# A minibinder on the strands of 4-diphosphocytidyl-2-C-methyl-D-erythritol kinase

The binder covered a largely hydrophobic stretch of exposed strands and adjoining loops on 4-diphosphocytidyl-2-C-methyl-D-erythritol kinase from Cyanophyceae. Every structure and binding outcome described here was predicted by computation, and none was measured.

Target sequence: MQSCLLEAHAKVNFYLEICGQRPDGFHTVRMILQSIALSDTIHLRPHSSGILIRCDHPQVPLDATNLAYRAAQLLQVNYGIHRGIEIEIHKRIPVAAGLAGGSANAAAVLVGLNQIWGLGLTQGELATVGAQLGSDVPFCIAGGTQLAQGRGEKLEPLPSLDGIPILLAKPKDLGISTAWATAPITILSGPCGMKPACPS

Starting binder, 77 residues: MKSDAEKLLEERLNTRSIQREYVDGKPALYVSFRYDLENPLSREEVLAEIKKVDPSLTDEELQEFEIKLVFTLKYNQ

Predicted structure:
Amino acid sequence: MQSCLLEAHAKVNFYLEICGQRPDGFHTVRMILQSIALSDTIHLRPHSSGILIRCDHPQVPLDATNLAYRAAQLLQVNYGIHRGIEIEIHKRIPVAAGLAGGSANAAAVLVGLNQIWGLGLTQGELATVGAQLGSDVPFCIAGGTQLAQGRGEKLEPLPSLDGIPILLAKPKDLGISTAWATAPITILSGPCGMKPACPS
Amino acid sequence: MKSDAEKLLEERLNTRSIQREYVDGKPALYVSFRYDLENPLSREEVLAEIKKVDPSLTDEELQEFEIKLVFTLKYNQ
């Protein structure tokens, strides 16, 4: 009967350096990653068996191509879990826009199922599982401000930033339609509730 | 003692330039930070800064940009 509500926060890159090319053709990178207040909402509810995805965005896959689905499935397999789960996603992060919305959803599912299924995994163990899903998933578990190396999965915490205002800009047609495409929130629409960048 | 990564972060935070990120080979996400809430930029000023970073953008492409103010977050609990 346990349910869980989580915010899955988007990620931005503050810094990217391509450090070299591996013999397998992948590049090694050095990035500074940052969580931002833009988020999807994830509701986890008991389900008798199997994995059910529901999403308020018609173009988000509801099957095993969805990283949230894969996150639940991976925990079921790795820990011998026979319980199901319903994953409801309220989408606000623009899809395929470089904001890691899918990875953030997967991270939220890992964190939430760790609690609901009582797996007792540490954040580091969740990050190890998350790395199998995507290089951004480990970052999305802890969030904050982090140095990322390798392909982006090797993380080192940095002094945390909170409340720094930043602008995001993207072409309207980039990615799958979201609130940005239909009724964008502009920087001129509401100063109330926003905090200054630098606390004194 | 500040690490090399902490120094890079501080340099980035002191720079008001826009960083460009590509998705599938297209111009995609532009990030500009330490936005000054006391001296807001107009839409036209933001688009001009984007054009400086990516001069290949046409005026028609720039008109299709969406701009959003967001805030950074600390580590999750």
């Amino acid at each position: 009967m346990q349910s869980c509500l989580l915010e899955a926060h988007a990620k931005v890159n503050f810094y990217l350096e391509i450090c070299g090319q591996r013999p397998d053709g992948f590049h090694t990178v050095r990035m500074i990653l940052q969580s931002i207040a833009l988020s999807d909402t994830i509701h986890l509810r008991p389900h008798s068996s199997g994995i059910l995805i529901r999403c308020d965005h018609p173009q988000v896959p509801l099957d095993a191509t969805n990283l949230a689905y894969r996150a639940a499935q991976l925990l079921q397999v790795n820990y011998g879990i026979h319980r199901g789960i319903e994953i409801e996603i309220h989408k606000r992060i623009p899809v395929a826009a470089g904001l890691a919305g899918g990875s953030a959803n997967a991270a939220a599912v890992l964190v939430g199922l760790n609690q609901i299924w009582g797996l007792g995994l540490t954040q580091g163990e969740l990050a190890t599982v998350g790395a199998q899903l995507g290089s951004d998933v480990p970052f999305c578990i802890a969030g904050g401000t982090q140095l990322a190396q390798g392909r982006g999965e090797k993380l080192e915490p940095l002094p945390s930033l909170d409340g720094i205002p930043i602008l995001l800009a993207k072409p309207k047609d980039l990615g799958i339609s979201t609130a940005w495409a239909t009724a964008p929130i502009t920087i001129l629409s509401g100063p109330c509730g926003m905090k200054p960048a630098c606390p004194s | 003692m500040k690490s090399d990564a902490e120094k890079l972060l501080e340099e980035r935070l002191n720079t008001r330039s826009i960083q460009r990120e590509y998705v599938d080979g297209k111009p995609a996400l532009y990030v500009s930070f330490r936005y000054d809430l006391e001296n807001p930029l107009s839409r036209e000023e933001v688009l001009a800064e984007i054009k400086k970073v990516d001069p290949s953008l046409t005026d028609e492409e720039l008109q299709e940009f969406e701009i959003k103010l967001v805030f950074t977050l600390k580590y999750n609990q």

The binder's second and third strands paired with either side of the target's strand around Ile166 to Ala169. Its first helix lay across the target's Phe14, Tyr15, Ile32 and Leu147, and its tail ran past the target's Ala142 to Gly144. All mutations were in the binder, each set made on the best design so far, initially the starting sequence.

## Mutant 1: V70M, N76H

The V70M/N76H variant was predicted to bind about as well as the starting design. In the third strand, Met70 kept valine's pairing with the target's Ile166 and exchanged packing on Ile36 for Leu38, suggesting some room in this hydrophobic site. In the tail, His76 lost asparagine's hydrogen bond to the target's Ile141 but reached His9 and Gly143. Neither mutation was kept.

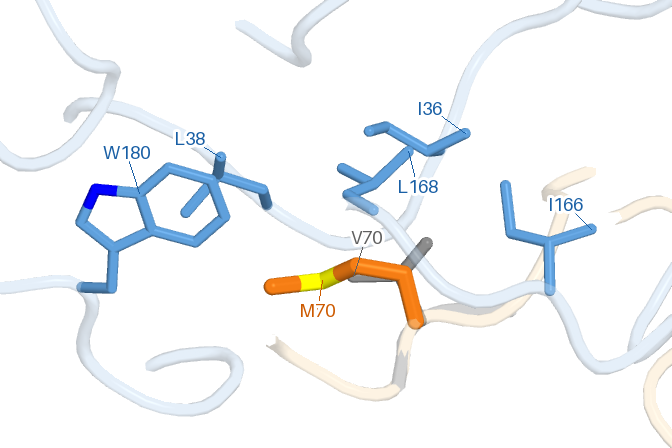
V70M near the target's Ile36, Leu38, Ile166 and Leu168, with the old side chain gray, the new one orange and target residues blue. Each close-up shows one of several predicted models, with close polar atoms joined by dashes; some don't hold up in repeat predictions, and the text doesn't count them.

## Mutant 2: E21T, P27F

E21T with P27F looked neutral for predicted binding. In the first strand, Glu21 had only grazed the target's Asn13 and Gly98, and threonine made no lasting contact. In the second, phenylalanine brushed the target's Pro171 where proline had held nothing. Both sites seemed peripheral, and neither change was retained.

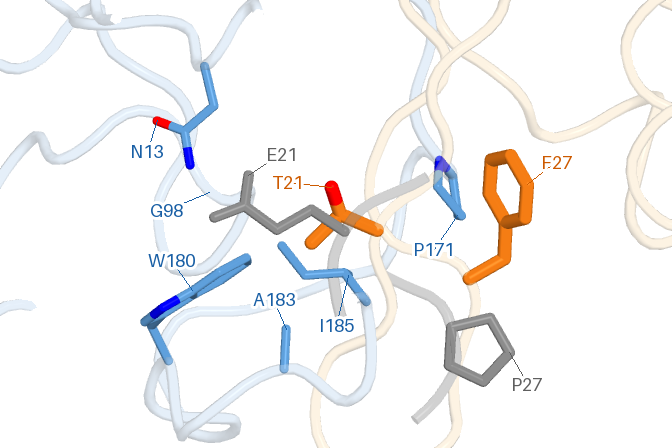
E21T and P27F with the target's Asn13, Gly98 and Pro171.

## Mutant 3: E64Q, F65Y, F71R

With E64Q, F65Y and F71R, computed binding stayed put. Gln64, just before the third strand, preserved a backbone bond to the target's Lys172, and Tyr65 covered Ala169 to Pro171 as phenylalanine had. Farther along, Arg71 traded packing on the target's Pro165 for Ile164 and donated a hydrogen bond to the Gly163 backbone. The set was not adopted.

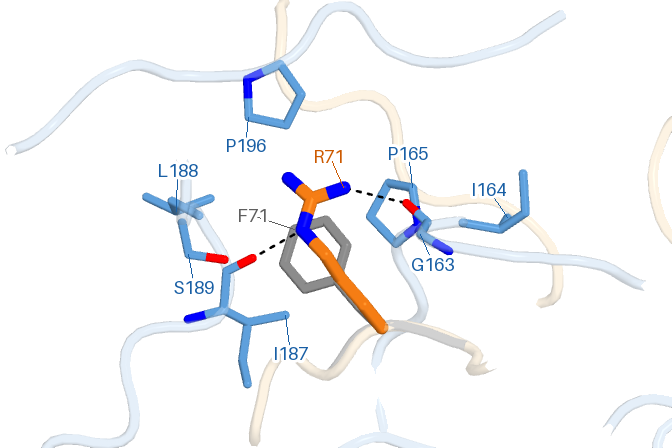
F71R beside the target's Gly163, Ile164 and Pro165.

## Mutant 4: E21Q, V46W, L69D

The E21Q/V46W/L69D variant was expected to bind much like the best design so far. Gln21 gained hydrogen bonds to the target's Asn13 and Gly98 backbones, while Trp46, in the second helix, rested on Leu167 as valine had. The third strand's Asp69 gave up leucine's packing on the target's Pro165. Gains and losses may have cancelled, and the mutations were dropped.

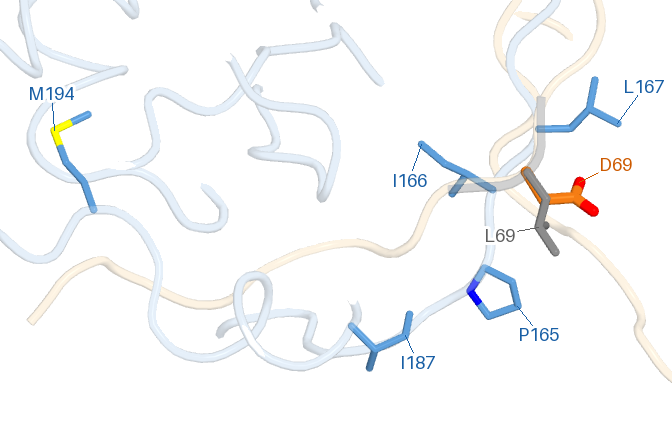
L69D near the target's Pro165, Ile166 and Leu167.

## Mutant 5: A5Y, I50F

A5Y with I50F appeared to make little difference to modelled binding. In the first helix, Tyr5 kept alanine's contact with the target's Leu147, left Leu158 and hydrogen-bonded to Arg30. In the second, Phe50 settled on the target's Ala169, which isoleucine had hardly reached. The added aromatic surface brought no evident advantage and was not kept.

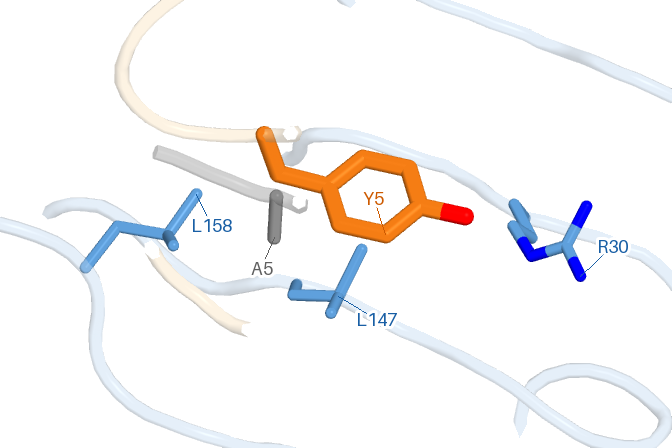
A5Y among the target's Arg30, Leu147 and Leu158.

## Mutant 6: A5W, K68M, K74M

Introducing A5W, K68M and K74M left predicted binding about level. Trp5 spread onto the target's Tyr15, Arg30 and Ile32. In the third strand, Met68 added the target's Ile185 to lysine's contact with Trp180, and the tail's Met74 added a backbone hydrogen bond to Asp162. Other tail contacts slipped, perhaps offsetting these gains, and the starting design remained in place.

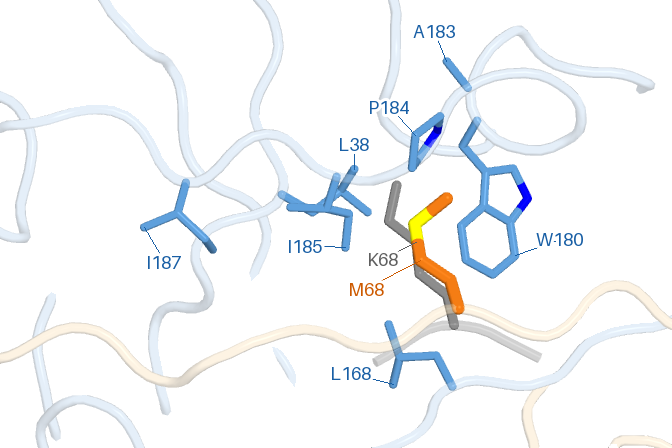
K68M near the target's Leu168, Trp180 and Ile185.

## Mutant 7: V70I, F71Y, Y75F

The V70I/F71Y/Y75F variant was predicted to bind about as well as the best design so far. Ile70 reached the target's Leu38 with its strand pairing intact, and Tyr71 reproduced phenylalanine's contacts. Lacking a hydroxyl, the tail's Phe75 lost the hydrogen bonds to the target's Thr145 and Leu158 and moved toward His9 and Ser35. Those bonds seemed dispensable, but nothing was carried forward.

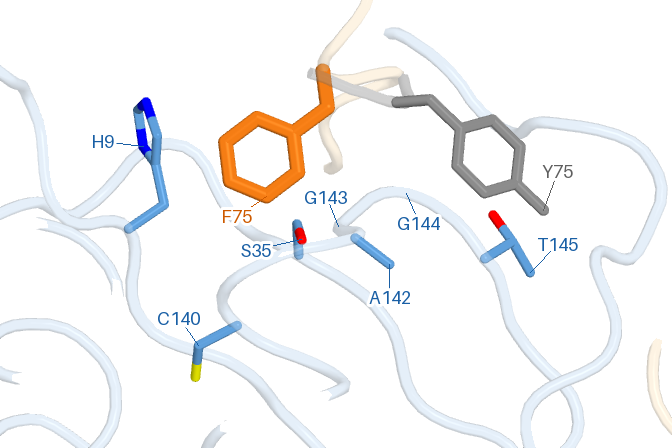
Y75F with the target's His9, Ser35, Gly143, Gly144 and Thr145.

## Mutant 8: I67Q, Y75F

I67Q with Y75F appeared to hurt predicted binding. The third strand's Ile67 had packed on the target's Leu167, whereas glutamine lay against Ala169. The binder shifted, leaving Phe75 merely brushing the target's Ser189. Since Y75F had been tolerated in mutant 7, the likelier cause was a polar amide replacing a hydrophobic partner of Leu167. The pair was discarded.

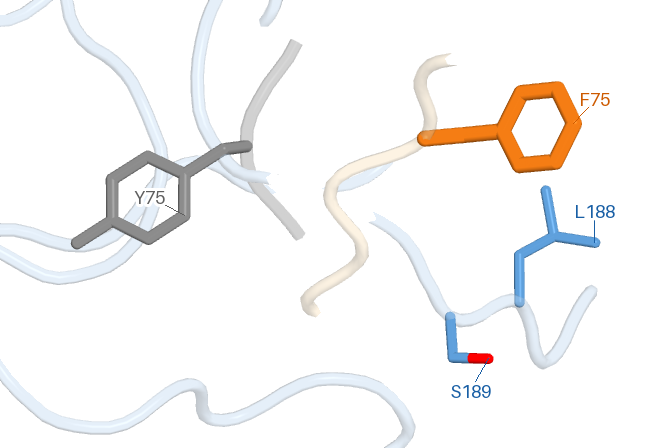
Y75F near the target's Leu188 and Ser189, with the old binder laid onto the new pose.

## Mutant 9: R12L, T72H

With R12L and T72H, computed binding fell sharply. In the first helix, Arg12 had hydrogen-bonded to the backbone of the target's Phe14; leucine could not, and packed on Tyr15. At the end of the third strand, Thr72 had held the target's Gly163 and Ile164 through both backbone and hydroxyl. Histidine touched more hydrophobic surface but lost the backbone pairing, plausibly because its ring was too bulky. Either mutation could have been responsible, and both were rejected.

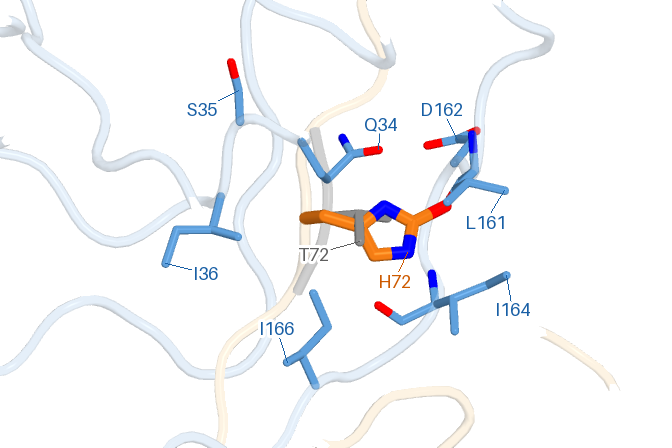
T72H among the target's Gln34, Leu161, Ile164 and Ile166.

## Mutant 10: F65W, K68E

The F65W/K68E variant was expected to bind about as avidly as the best design so far. Trp65 covered the same target residues as phenylalanine, Ala169 to Pro171. Glu68 exchanged packing on the target's Trp180 for a salt bridge to Lys170. Its backbone bond to Leu168 survived, which may explain why reversing the charge mattered so little. Neither mutation was kept.

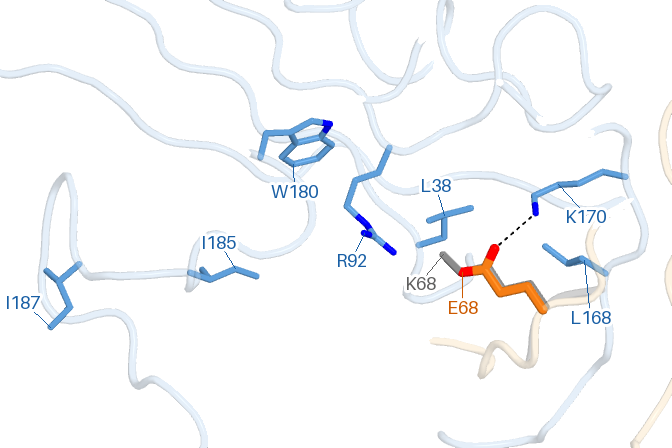
K68E near the target's Leu168, Lys170 and Trp180.

## Mutant 11: L8E, F33E, E64Q

L8E, F33E and E64Q together seemed neutral for modelled binding. The first helix's Glu8 abandoned leucine's packing on the target's Tyr15 and Ile32. Glu33, just after the second strand, lost phenylalanine's contact with the target's Phe14, while Gln64 behaved as before. The contacts did not explain why shedding this hydrophobic packing cost so little. The set was left behind.

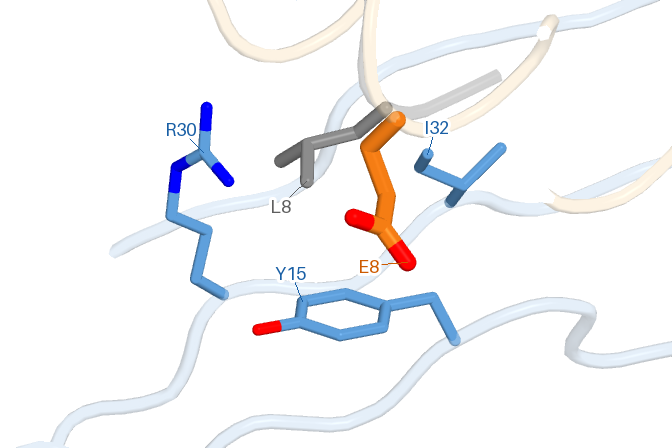
L8E beside the target's Tyr15, Arg30 and Ile32.

## Mutant 12: A28W, Y30F, Y35I

Making A28W, Y30F and Y35I lowered predicted binding. In the second strand, Trp28 added the target's Ala97 to alanine's contact with Leu174, but Phe30 lost tyrosine's backbone pairing with Ala169 as the binder shifted. In the following loop, Ile35 retained tyrosine's contacts with the target's Pro165 and Leu167. Loosened strand pairing was a plausible cause, though no single mutation could be blamed. All were dropped.

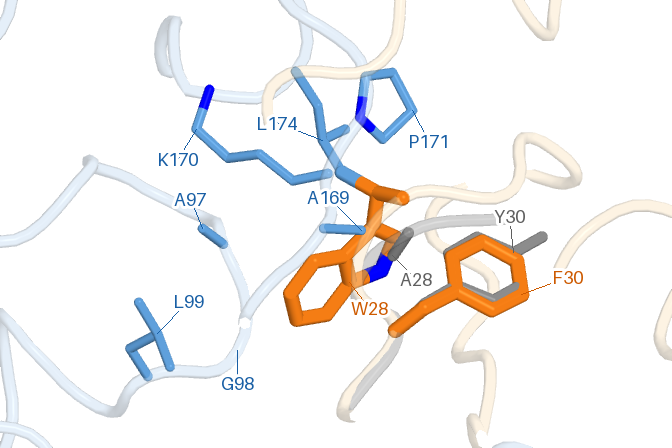
A28W and Y30F near the target's Ala97, Ala169 and Leu174, with the old binder laid onto the new pose.

## Mutant 13: Y30V, L37M, F65I

The Y30V/L37M/F65I variant was predicted to bind less avidly than the best design so far. Val30 stayed paired with the target's Ala169 but no longer packed on it, and Ile65 fell short of Pro171. The loop residue Met37 covered the target's Pro165 as leucine had. Removing aromatic rings may have thinned this end of the interface, although the same Ala169 packing had vanished harmlessly in other mutants. Nothing was retained.

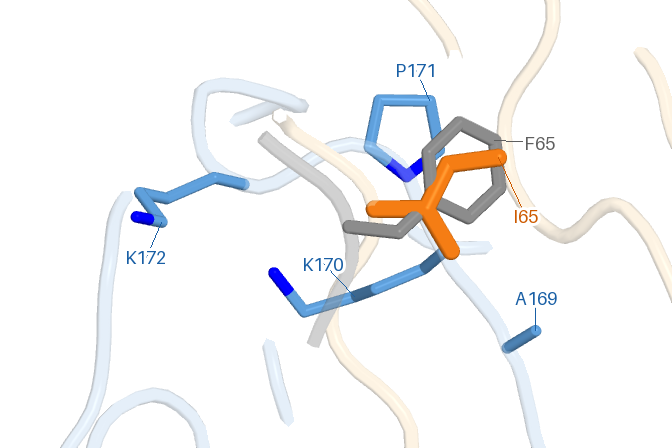
F65I against the target's Ala169, Lys170 and Pro171.

## Mutant 14: Q19F, K68R

Q19F with K68R showed little effect on computed binding. The first strand's Gln19 had skimmed the target's Phe14, whereas phenylalanine packed on Asn13 and Leu16. Arg68 moved from the target's Trp180 to Ile185, again preserving the backbone bond to Leu168. These exchanges seemed roughly equivalent and were not adopted.

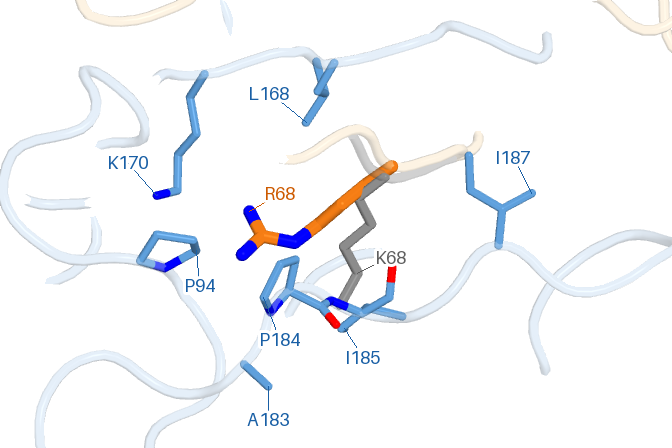
K68R near the target's Leu168, Lys170 and Ile185.

## Mutant 15: K68G, L73P

With K68G and L73P, predicted binding went up. Gly68 kept its bond to the target's Leu168 but no longer touched Trp180, and the binder's Glu66 gained hydrogen bonds to Ser177 and Trp180. In the loop before the tail, Pro73 still packed on the target's Ser35 and Ile36 but lost leucine's backbone bonds to Gln34 and Ser35. Glycine may have made room and proline may have stiffened the turn, but the contacts alone did not account for the gain. Both were carried forward in the new best design so far.

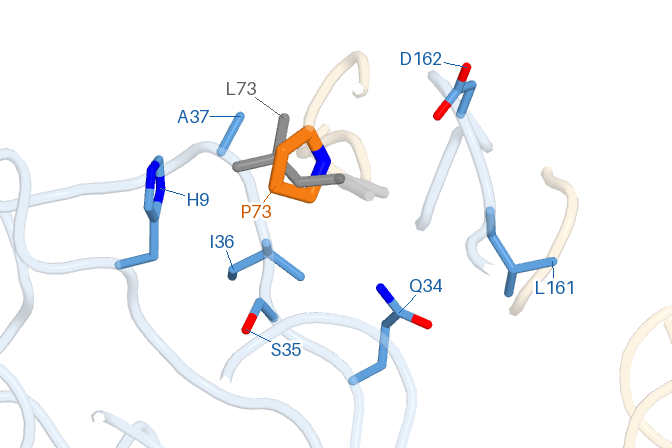
L73P beside the target's Gln34, Ser35, Ile36 and Ala37.

## Mutant 16: S32F, F33P, F71R

The S32F/F33P/F71R variant was predicted to bind more avidly than mutant 15. In the second strand, Phe32 kept serine's pairing and packing with the target's Leu167, offering it a more hydrophobic face. Pro33 retained the target's Phe14 but released Val12 and Ile166, perhaps while steadying the loop. Arg71 added a hydrogen bond to the target's Gly163 and packing on Ile164 and Ile185. F71R had brought no evident gain in mutant 3, so the credit stayed with the combination, which became the best design so far.

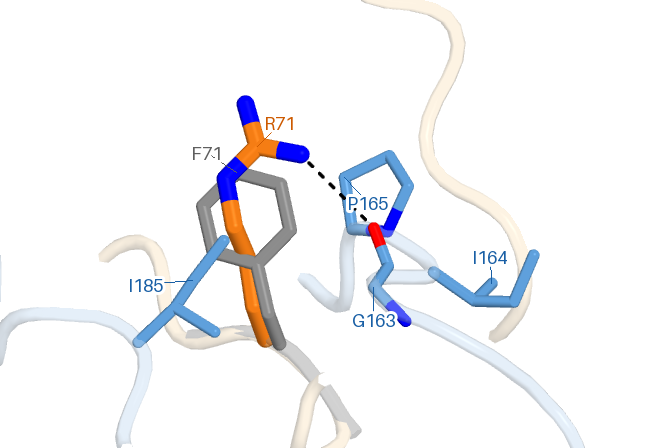
F71R with the target's Gly163, Ile164, Pro165 and Ile185.

## Mutant 17: A5Y, L13W, Y30M

A5Y, L13W and Y30M together appeared to hurt modelled binding badly. Tyr5 again reached the target's Arg30, as it had without harm in mutant 5. Trp13 added the target's Ile164 to leucine's contacts with Phe14 and Leu161, while the neighbouring binder residues Leu9 and Arg12 lost packing on Phe14 and Tyr15, respectively. Met30 kept its backbone bond to the target's Ala169. Crowding under the first helix or the loss of Tyr30 could have been responsible, and the set was rejected.

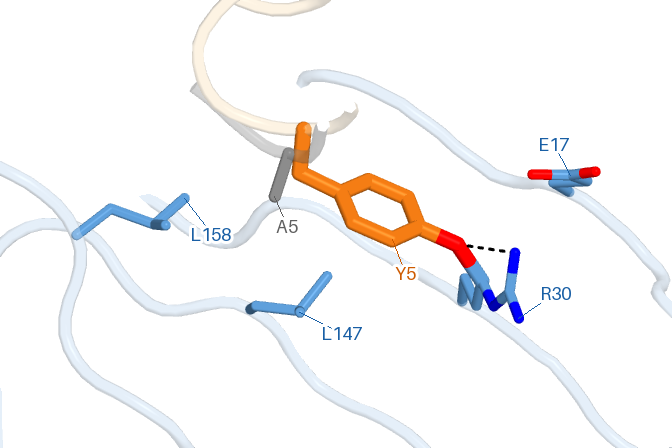
A5Y near the target's Arg30, Leu147 and Leu158.

## What the target favored

Mutant 16 was the best design overall, carrying S32F, F33P, K68G, F71R and L73P. It was predicted to bind far better than the start, with a confidently modelled interface.

Final binder: MKSDAEKLLEERLNTRSIQREYVDGKPALYVFPRYDLENPLSREEVLAEIKKVDPSLTDEELQEFEIGLVRTPKYNQ

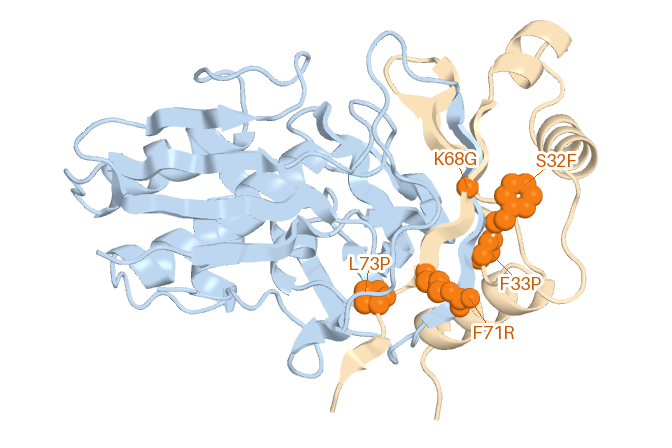
The whole final complex, with the target pale blue, the binder pale orange and the side chains that differ from the start as orange spheres.

The predictions favored backbone pairing along the target's Gly163 to Lys172, supplied by binder residues 30 to 35 on one side and 64 to 72 on the other. Hydrophobic side chains covered this strand, with the binder's Phe32, Val46 and Ile67 on Leu167, an aromatic at 65 on Pro171, and Val70 among Ile36, Ile166 and Leu168. The binder's Arg12, Arg71 and Thr72 hydrogen-bonded to the target's backbone, and Glu66 paired its charge with Lys170.

The predictions also favored glycine at binder position 68 together with proline at 73, followed by Phe32, Pro33 and Arg71 as a set. In the final model, the tail had left its starting site and lay along the target's Thr186 to Leu188.

Extra bulk at binder positions 5, 19 and 50 earned no evident predicted gain. The changes to avoid, though each was seen only alongside others, were a polar residue at 67, leucine at 12 with histidine at 72, tryptophan at 13, and replacing Tyr30. Every mutant lacking that tyrosine was predicted to bind less well, for reasons its contacts did not fully explain.